The target is AcpXL, an acyl carrier protein from *Legionella*; the sequence used may be a single domain of it. Proteins of this family carry acyl chains during lipid synthesis. The binder is a 92-residue minibinder.

Target sequence: MKSNSSNTEIYEKLIGVISKSLHIDQMQVKPNTNLNYDLGVSSMQLTELVCDIEDEFHCTLSDESLASIQTVQDLANSIISGQKNTH

Starting binder sequence: PSEEELKAAMREEILRVMVKALKKYLKRNGMDEFLAELEALGPDGPDAYQYPAVKAIIEKVREAKRKAGKPEPSAMLQVLMELMRDYEALAQ

Predicted starting complex, target first:
């Protein structure tokens, strides 16, 4: 059985991590939410968020992914890619 | 709180995040001697680390990577350098 719900589980878990790390309401977090413009995430906050994401999802986000992250969907995509490449 | 107290609180927060990120980077890259040096500074508590010692470790890591001919622009190392800049701007 193939599960398409794993991406949904990643997304829901990610919303929780963002809400907790940044101390914001989950309702402020949508796929197209911009981390900088919409949430005001500084470089320090992004760094810690990435650390928290890697811990929660047991993954390593690639340098290419980190350089291109702008939205919540970008983070989710990075997690999916990072889980495929984790050793 | 005074302007100086706000700056000090921000510097401590930056330093805490720097240590957190540096530990992950060192573990991921198998840089055990630098990881041991960082852990020798103290436990994971925010008051256990001093900025000059953490900065020195980051500079050693950068130099080791430069000597090994590895690509400089690791996103994590770039972030650590940005945090050092931010810390120092708050310290003058």
């Amino acid at each position: 059985m193939k599960s398409n719900s794993s991406n949904t589980e990643i997304y829901e878990k990610l919303i929780g991590v963002i809400s907790k790390s940044l101390h914001i309401d989950q309702m402020q977090v949508k796929p197209n939410t911009n981390l900088n413009y919409d949430l005001g995430v500084s470089s320090m906050q992004l760094t810690e968020l990435v650390c928290d994401i890697e811990d929660e999802f047991h993954c390593t986000l690639s340098d290419e992914s980190l350089a291109s992250i702008q939205t919540v969907q970008d983070l989710a995509n990075s997690i999916i890619s990072g889980q495929k490449n984790t050793h | 709180p005074s302007e100086e107290e706000l700056k000090a609180a921000m510097r401590e927060e930056i330093l805490r995040v720097m240590v957190k990120a540096l530990k992950k980077y060192l573990k991921r890259n198998g840089m055990d001697e630098f990881l041991a040096e960082l852990e020798a500074l103290g436990p994971d508590g925010p008051d256990a680390y001093q900025y000059p010692a953490v900065k020195a470790i980051i500079e050693k890591v950068r130099e080791a990577k430069r000597k090994a001919g590895k690509p400089e622009p690791s996103a994590m190392l770039q972030v650590l350098m940005e945090l050092m800049r931010d810390y120092e701007a708050l310290a003058q």

The site on the target is mostly helical and rich in acid. One stretch runs from S43 to D55, with M44 and T47 offering a less charged patch and E48, D52, E54 and D55 supplying negative charge. T60 sits in a loop, and D63 and L66 lie on a further helix.

The starting binder meets this surface with two helices. On helix 1, E13 and V17 lie against target M44, while R16, K20, K24 and R28 form salt bridges with the target's acids. On helix 4, A75 sits by D63 and L66, V79 by T47, E82 by S43, and L83 by M44 and T47.

No laboratory measurements stand behind what follows: the structures and the binding outcomes are all computed predictions. Each round was compared with the best sequence so far, called the parent sequence.

### Round 1: K24A + S74T + A75G

Three binder substitutions came together. K24, on helix 1, packed against target C51 and E54 and formed salt bridges with E54 and D55. S74, in a loop, only grazed D63. A75, at helix 4, made a backbone H-bond to D63 and packed on D63 and L66.

The trio was predicted to impair binding, so the parent sequence stayed. The model gave no reliable placement for the variant, leaving no new contacts to read. Losing the charge of K24 beside two acids may have contributed, but the three effects can't be separated.

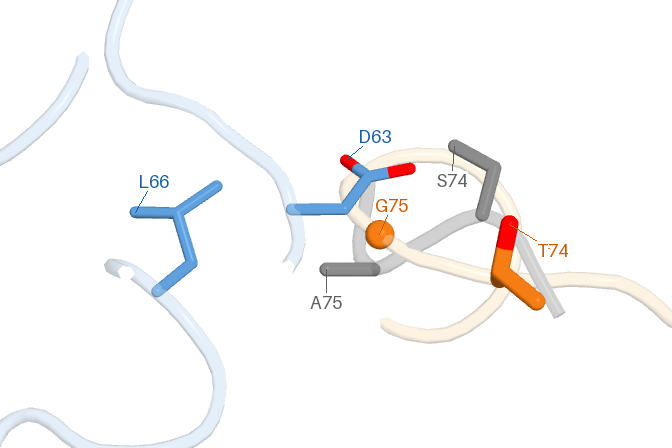
Binder substitutions A75G and S74T near target D63 and L66, laid onto the earlier design's pose, with old side chains gray, new ones orange and target residues blue. These views use one predicted model apiece and draw its polar contacts as dashes; the description keeps to bonds found in a majority of the models.

### Round 2: K24A + V79I + L83F

K24A returned with two helix 4 substitutions. In the parent sequence, V79 packed on target T47, and L83 on M44 and T47.

This combination was predicted to destabilize the complex, and it was not carried forward. I79 and F83 kept the same target neighbors as the residues they replaced, whereas A24 was left with only a slight touch on C51. The likeliest weak point is therefore the lost salt bridges to E54 and D55, though the larger side chains on helix 4 can't be cleared.

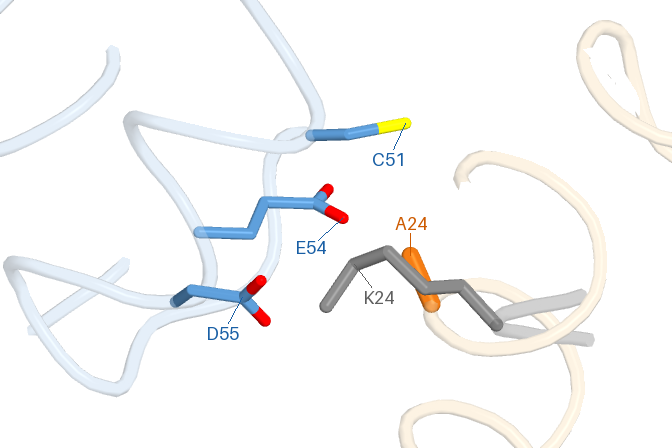
Binder substitution K24A near target C51, E54 and D55.

### Round 3: I14F + P73G

I14, on helix 1, made marginal contact with target M44. P73, in the loop before helix 4, did the same with D63.

Predicted binding was essentially unchanged, and the parent sequence was kept. F14 now packed properly on M44, as a larger nonpolar side chain might, while G73 still just brushed D63. The contacts don't show why the added packing brought no predicted gain.

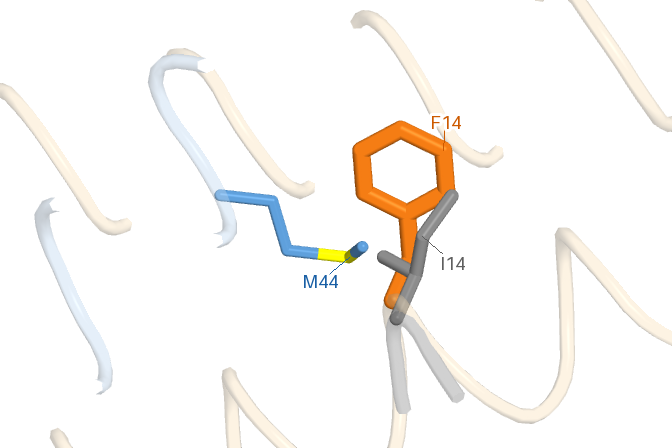
Binder substitution I14F near target M44.

### Round 4: I14A + V17T

Position 14 was changed again, this time to a small residue, alongside V17. One helical turn further on, V17 packed on target M44, T47 and E48.

The pair was predicted to impair binding severely, and the parent sequence stood. The binder no longer had a trustworthy position on the site. Both substitutions reduce nonpolar surface facing M44, which may be the reason, but the round doesn't divide the blame between them.

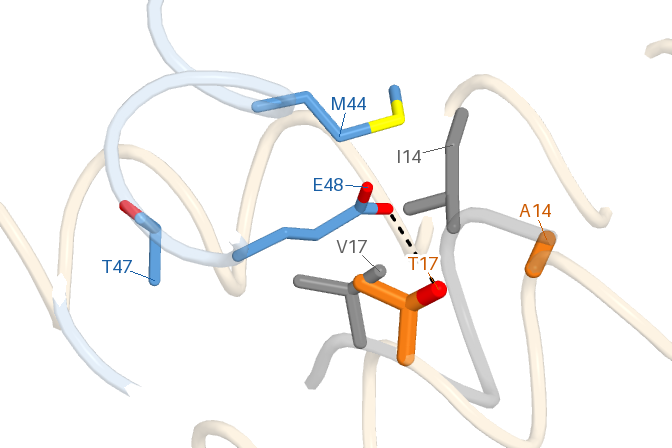
Binder substitutions V17T and I14A near target M44, T47 and E48.

### Round 5: F34L + A75Y

F34, on helix 2, had no steady contact with the target. A75 still made its backbone H-bond to D63 and packed on D63 and L66.

Together these were predicted to improve binding, and both became part of the new parent sequence. Y75 kept the backbone H-bond and the same two neighbors, and L34 remained away from the target. The bulkier, aromatic tyrosine may cover L66 better than alanine did, but a contribution from F34L within the binder can't be excluded.

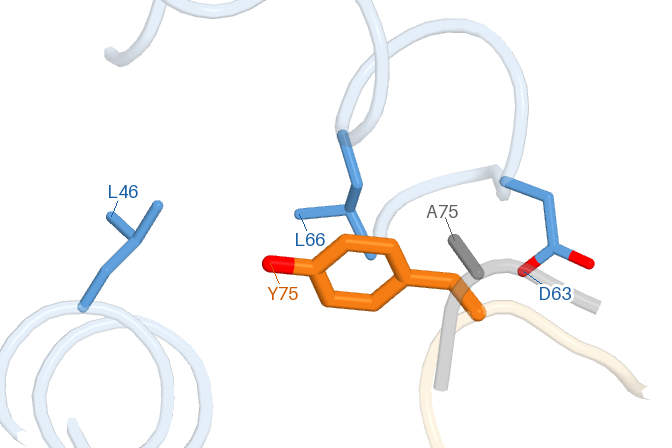
Binder substitution A75Y near target L46, D63 and L66.

### Round 6: K24H + V79N + L83K

All three positions faced the target. K24 held its salt bridges to E54 and D55, V79 packed on T47, and L83 packed on M44.

The outcome was predicted to be level with the parent sequence, which was retained. H24 still packed on C51 and E54 and formed H-bonds to E54 and D55. N79 made an H-bond to T47, and K83 added one to S43 while still packing on M44. New polar contacts may have offset the lost salt bridges and nonpolar surface.

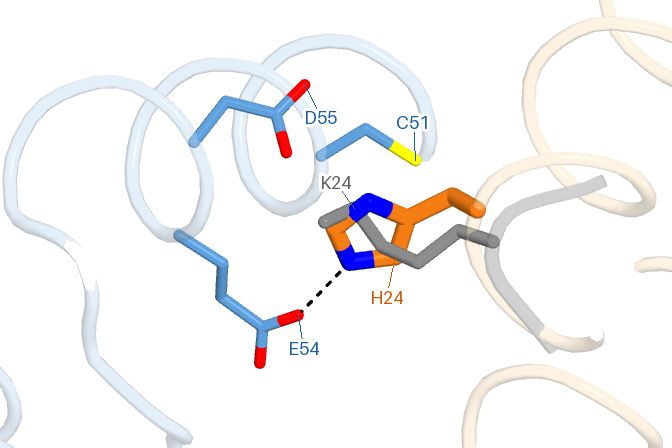
Binder substitution K24H near target C51, E54 and D55.

### Round 7: V17G + L83F

V17 packed on target M44, T47 and E48 from helix 1, and L83 packed on M44 from helix 4.

The double substitution was predicted to destabilize the complex strongly, so neither change was kept. No dependable interface came out of the model. Glycine has no side chain to fill the space V17 occupied and tends to loosen a helix, which is a plausible cause, though L83F was present too.

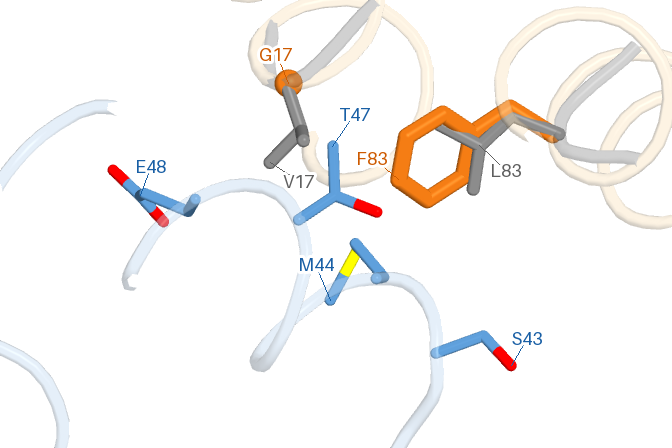
Binder substitutions V17G and L83F near target S43, M44, T47 and E48, laid onto the earlier design's pose.

### Round 8: K24Y + R28Y

Here two basic residues on helix 1 became tyrosines. K24 bridged to target E54 and D55, and R28 bridged to E54 while packing on T60.

A large loss of binding was predicted, and the parent sequence was left as it was. The modelled binder had no confident position. Tyrosine can pack and form H-bonds, but it lacks the positive charge that both residues had offered to this acidic stretch.

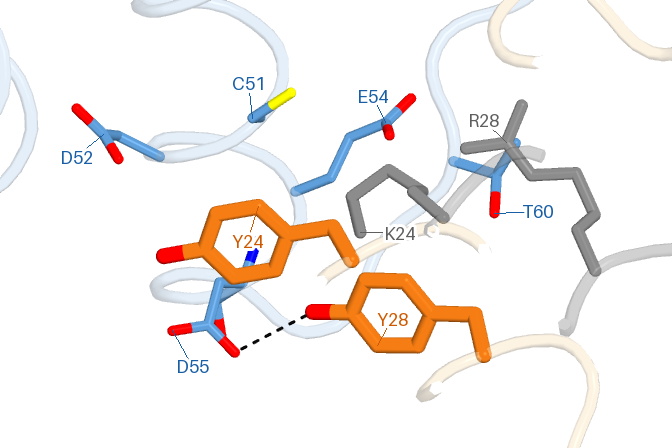
Binder substitutions K24Y and R28Y near target C51, D52, E54, D55 and T60.

### Round 9: K24R + R28H

The same two positions were changed to other basic or potentially basic residues. The parent contacts were as in the previous round.

This version was predicted to impair binding and was set aside. R24 kept a salt bridge with E54 but not with D55; it also packed on V50 and formed an H-bond to the backbone of target L61. H28 held an H-bond to E54 and its packing on T60. Elsewhere, the binder's E13 lost M44, and Y75 exchanged its backbone H-bond to D63 for packing on A67. This suggests that the binder had shifted, with its new contacts not making up for the old ones.

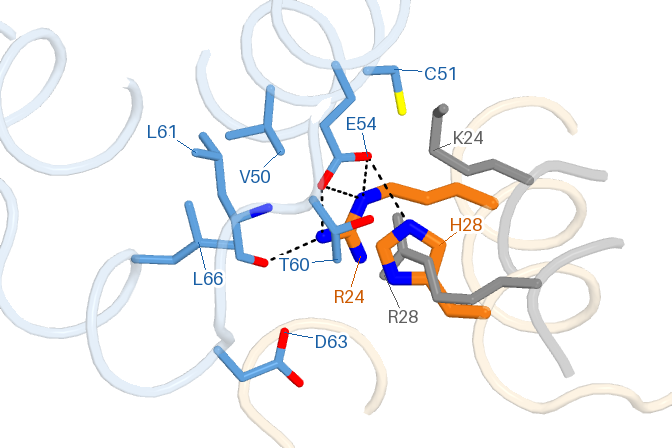
Binder substitutions K24R and R28H near target V50, C51, E54, T60, L61, D63 and L66.

### Round 10: K24R + E82Q

K24R was tried again with a helix 4 partner. E82 made at most a slight contact with target S43.

Once more the complex was predicted to be less stable than the parent, which remained in place. R24 formed salt bridges with both E54 and D55 and packed on C51, but no longer on E54. Q82 touched S43 as faintly as E82 had. Charge was preserved at position 24, so charge alone doesn't account for the result, and the contacts offer no clear explanation.

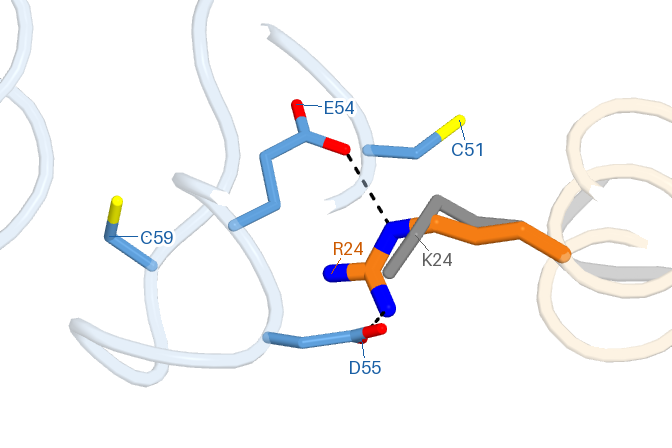
Binder substitution K24R near target C51, E54, D55 and C59.

### Round 11: K20R + V79A

K20, on helix 1, packed on target E48 and bridged to E48 and D52. V79 packed on T47.

The pair was predicted to improve binding and became the new parent sequence. R20 formed salt bridges with E48, D52 and D55 and packed on C51. A79 barely met T47, but the binder's L83 now packed there. The wider reach of arginine among the acids may have helped, as may the smaller residue at 79; the round can't tell them apart.

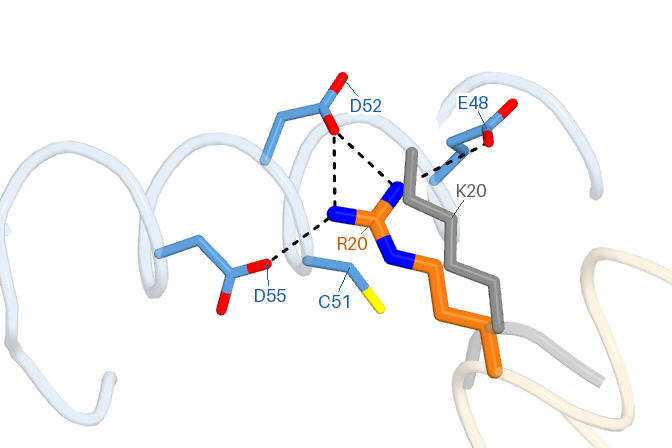
Binder substitution K20R near target E48, C51, D52 and D55.

### Round 12: R28Q + A56S + Q78R

R28 bridged to target E54 and packed on T60. A56, on helix 3, and Q78, on helix 4, had no steady contact with the target.

Predicted binding held steady, and the parent sequence was not replaced. Q28 formed an H-bond to E54 and still packed on T60, while S56 and R78 stayed clear of the target. Keeping a polar link to E54 may be why the lost charge cost so little.

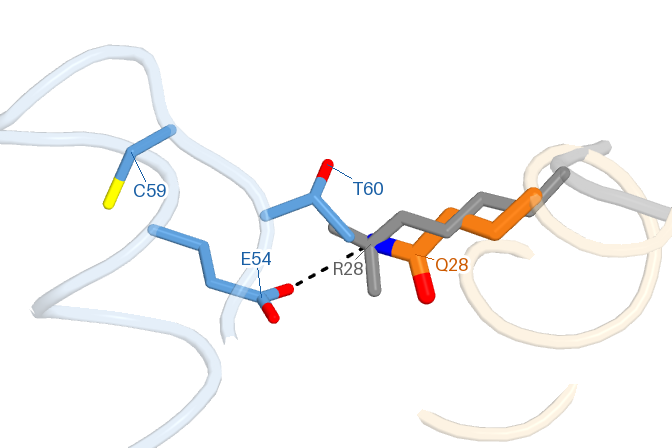
Binder substitution R28Q near target E54, C59 and T60.

### Round 13: E82R + L83Q

These neighbors on helix 4 both faced the start of the target's site. E82 formed an H-bond to S43, and L83 packed on S43, M44 and T47.

The two substitutions were predicted to impair binding, so neither was adopted. R82 merely skimmed S43, and Q83 exchanged its packing for an H-bond to T47. The binder's E13 also ended up close to target E48, two like charges together. Less nonpolar contact with M44 is a likely part of the cause.

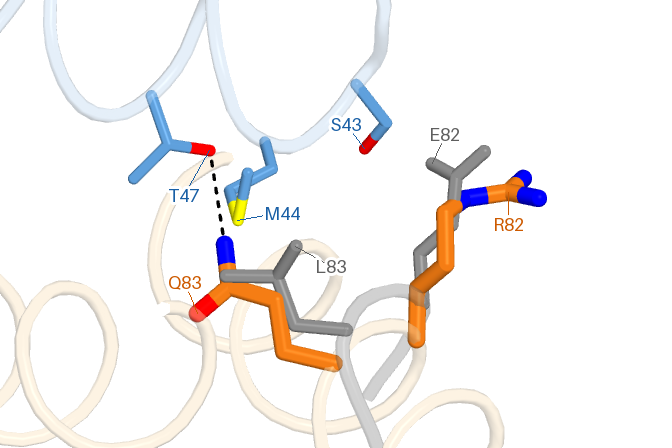
Binder substitutions L83Q and E82R near target S43, M44 and T47.

### Round 14: R20F + A79V

R20 bridged to target E48, D52 and D55 and packed on C51. A79 scarcely reached T47, and the substitution there restored the original valine.

The complex was predicted to be strongly destabilized, and the parent sequence was kept. The model found no reliable placement. Phenylalanine can't form salt bridges with the three acids, which probably matters more than the modest change at 79, although the two weren't tested apart.

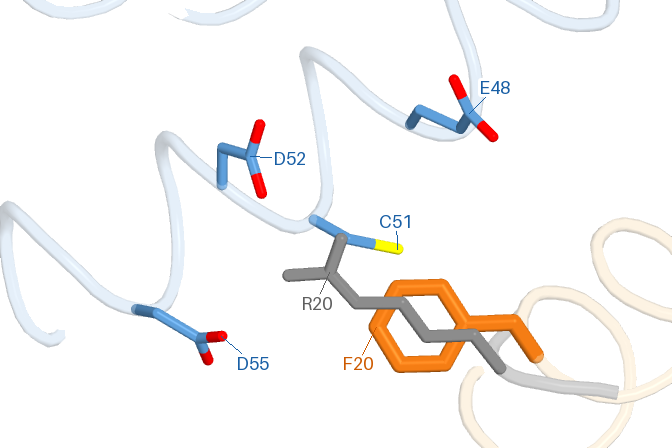
Binder substitution R20F near target E48, C51, D52 and D55.

### Round 15: R20I + R28K

Position 20 was changed to another nonpolar residue, while R28, which bridged to E54 and packed on T60, became lysine.

A severe loss of binding was predicted, and the parent sequence carried on. K28 preserved both contacts of R28. I20 retained only the packing on C51, and L83 lost T47. The missing salt bridges at position 20 are thus the most visible damage.

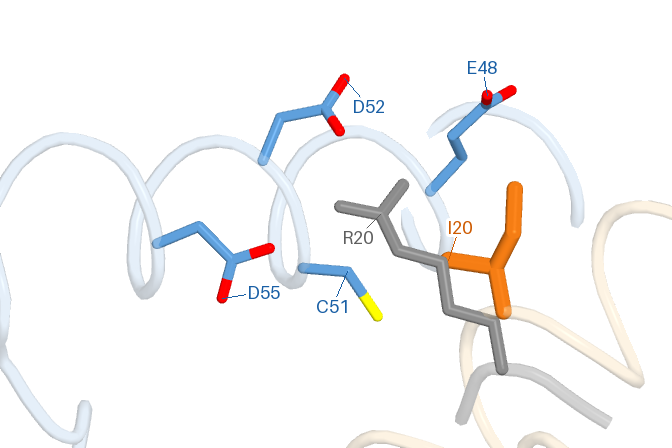
Binder substitution R20I near target E48, C51, D52 and D55.

### Round 16: I14V + R20K + L77M

I14 had little contact with target M44. R20 held its three salt bridges and its packing on C51, and the substitution there restored the original lysine. L77, on helix 4, had no steady target contact.

The trio was predicted to stabilize the complex, and all three changes entered the new parent sequence. V14 packed on M44. K20 bridged to E48 and D52 and packed on E48, giving up D55. M77 stayed off the target, but its neighbor M76 now packed on C51, while L83 lost T47. Better nonpolar contact around M44 and C51 may explain the gain, with no single substitution isolated.

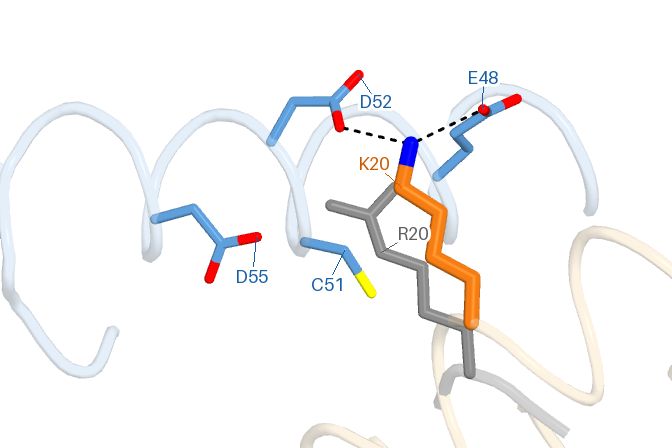
Binder substitution R20K near target E48, C51, D52 and D55.

### Round 17: K20R + L83M

K20 bridged to target E48 and D52 and packed on E48. L83 packed on M44.

This pair was predicted to impair binding, and the parent sequence remained. R20 regained D55 and packed on C51 and D52, and M83 reached both M44 and T47. Yet K24 lost its packing on E54, M76 lost C51, and A79 lost T47. Those losses may have outweighed the gains.

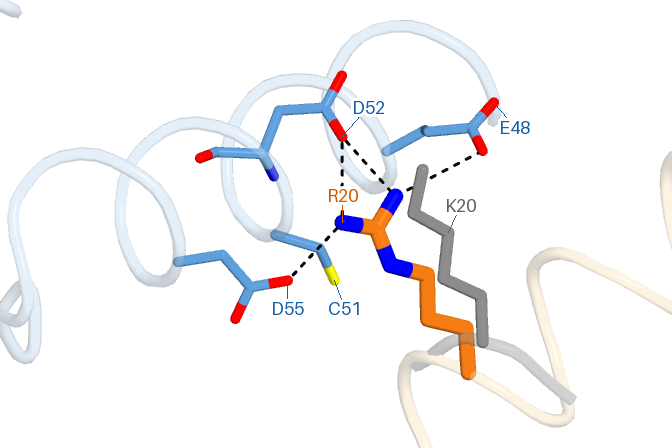
Binder substitution K20R near target E48, C51, D52 and D55.

### The final sequence

The best sequence was the one from round 16. It differs from the start by I14V, F34L, A75Y, L77M and V79A, and its predicted improvement over the start is large.

Final binder sequence: PSEEELKAAMREEVLRVMVKALKKYLKRNGMDELLAELEALGPDGPDAYQYPAVKAIIEKVREAKRKAGKPEPSYMMQALMELMRDYEALAQ

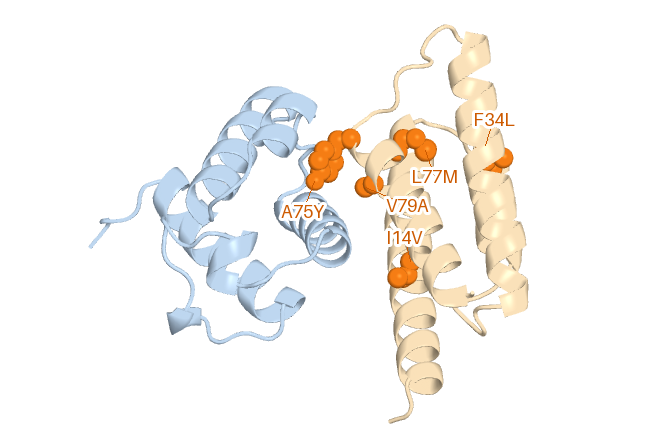
The whole final complex, with the target pale blue, the binder pale orange, and the side chains that differ from the start shown as orange spheres.

### What this target wants from a binder

The predictions favor a helix that presents positive charge to the target's acids. Position 20 needs lysine or arginine: each appeared in an improved round, while phenylalanine and isoleucine appeared in severe losses. At 24, lysine is the safest choice. Alanine, tyrosine and arginine all fell in losing rounds, and histidine only held level, always with other changes present. Position 28 should keep a polar link to E54 and contact with T60; arginine does both, and glutamine appeared to be tolerated. R16, which bridges to E48, was never varied.

Around M44, the predictions favor compact nonpolar side chains. Valine suits 17, where threonine and glycine both came with severe losses. Valine at 14 was part of an improvement, phenylalanine was neutral, and alanine came with a severe loss. Leucine remains the best-supported choice at 83, since phenylalanine, glutamine and methionine all appeared in losing rounds, though lysine held level in one combination.

On the rest of helix 4, tyrosine at 75 looks favorable beside D63 and L66, and a small alanine at 79 is compatible with T47. Glutamate at 82 can form an H-bond to S43, and neither replacement came with a gain.

What to avoid is removing positive charge opposite E48, D52, E54 and D55, or stripping nonpolar surface from the M44 patch. Since nearly every round combined substitutions, these are preferences to test one at a time, not settled rules.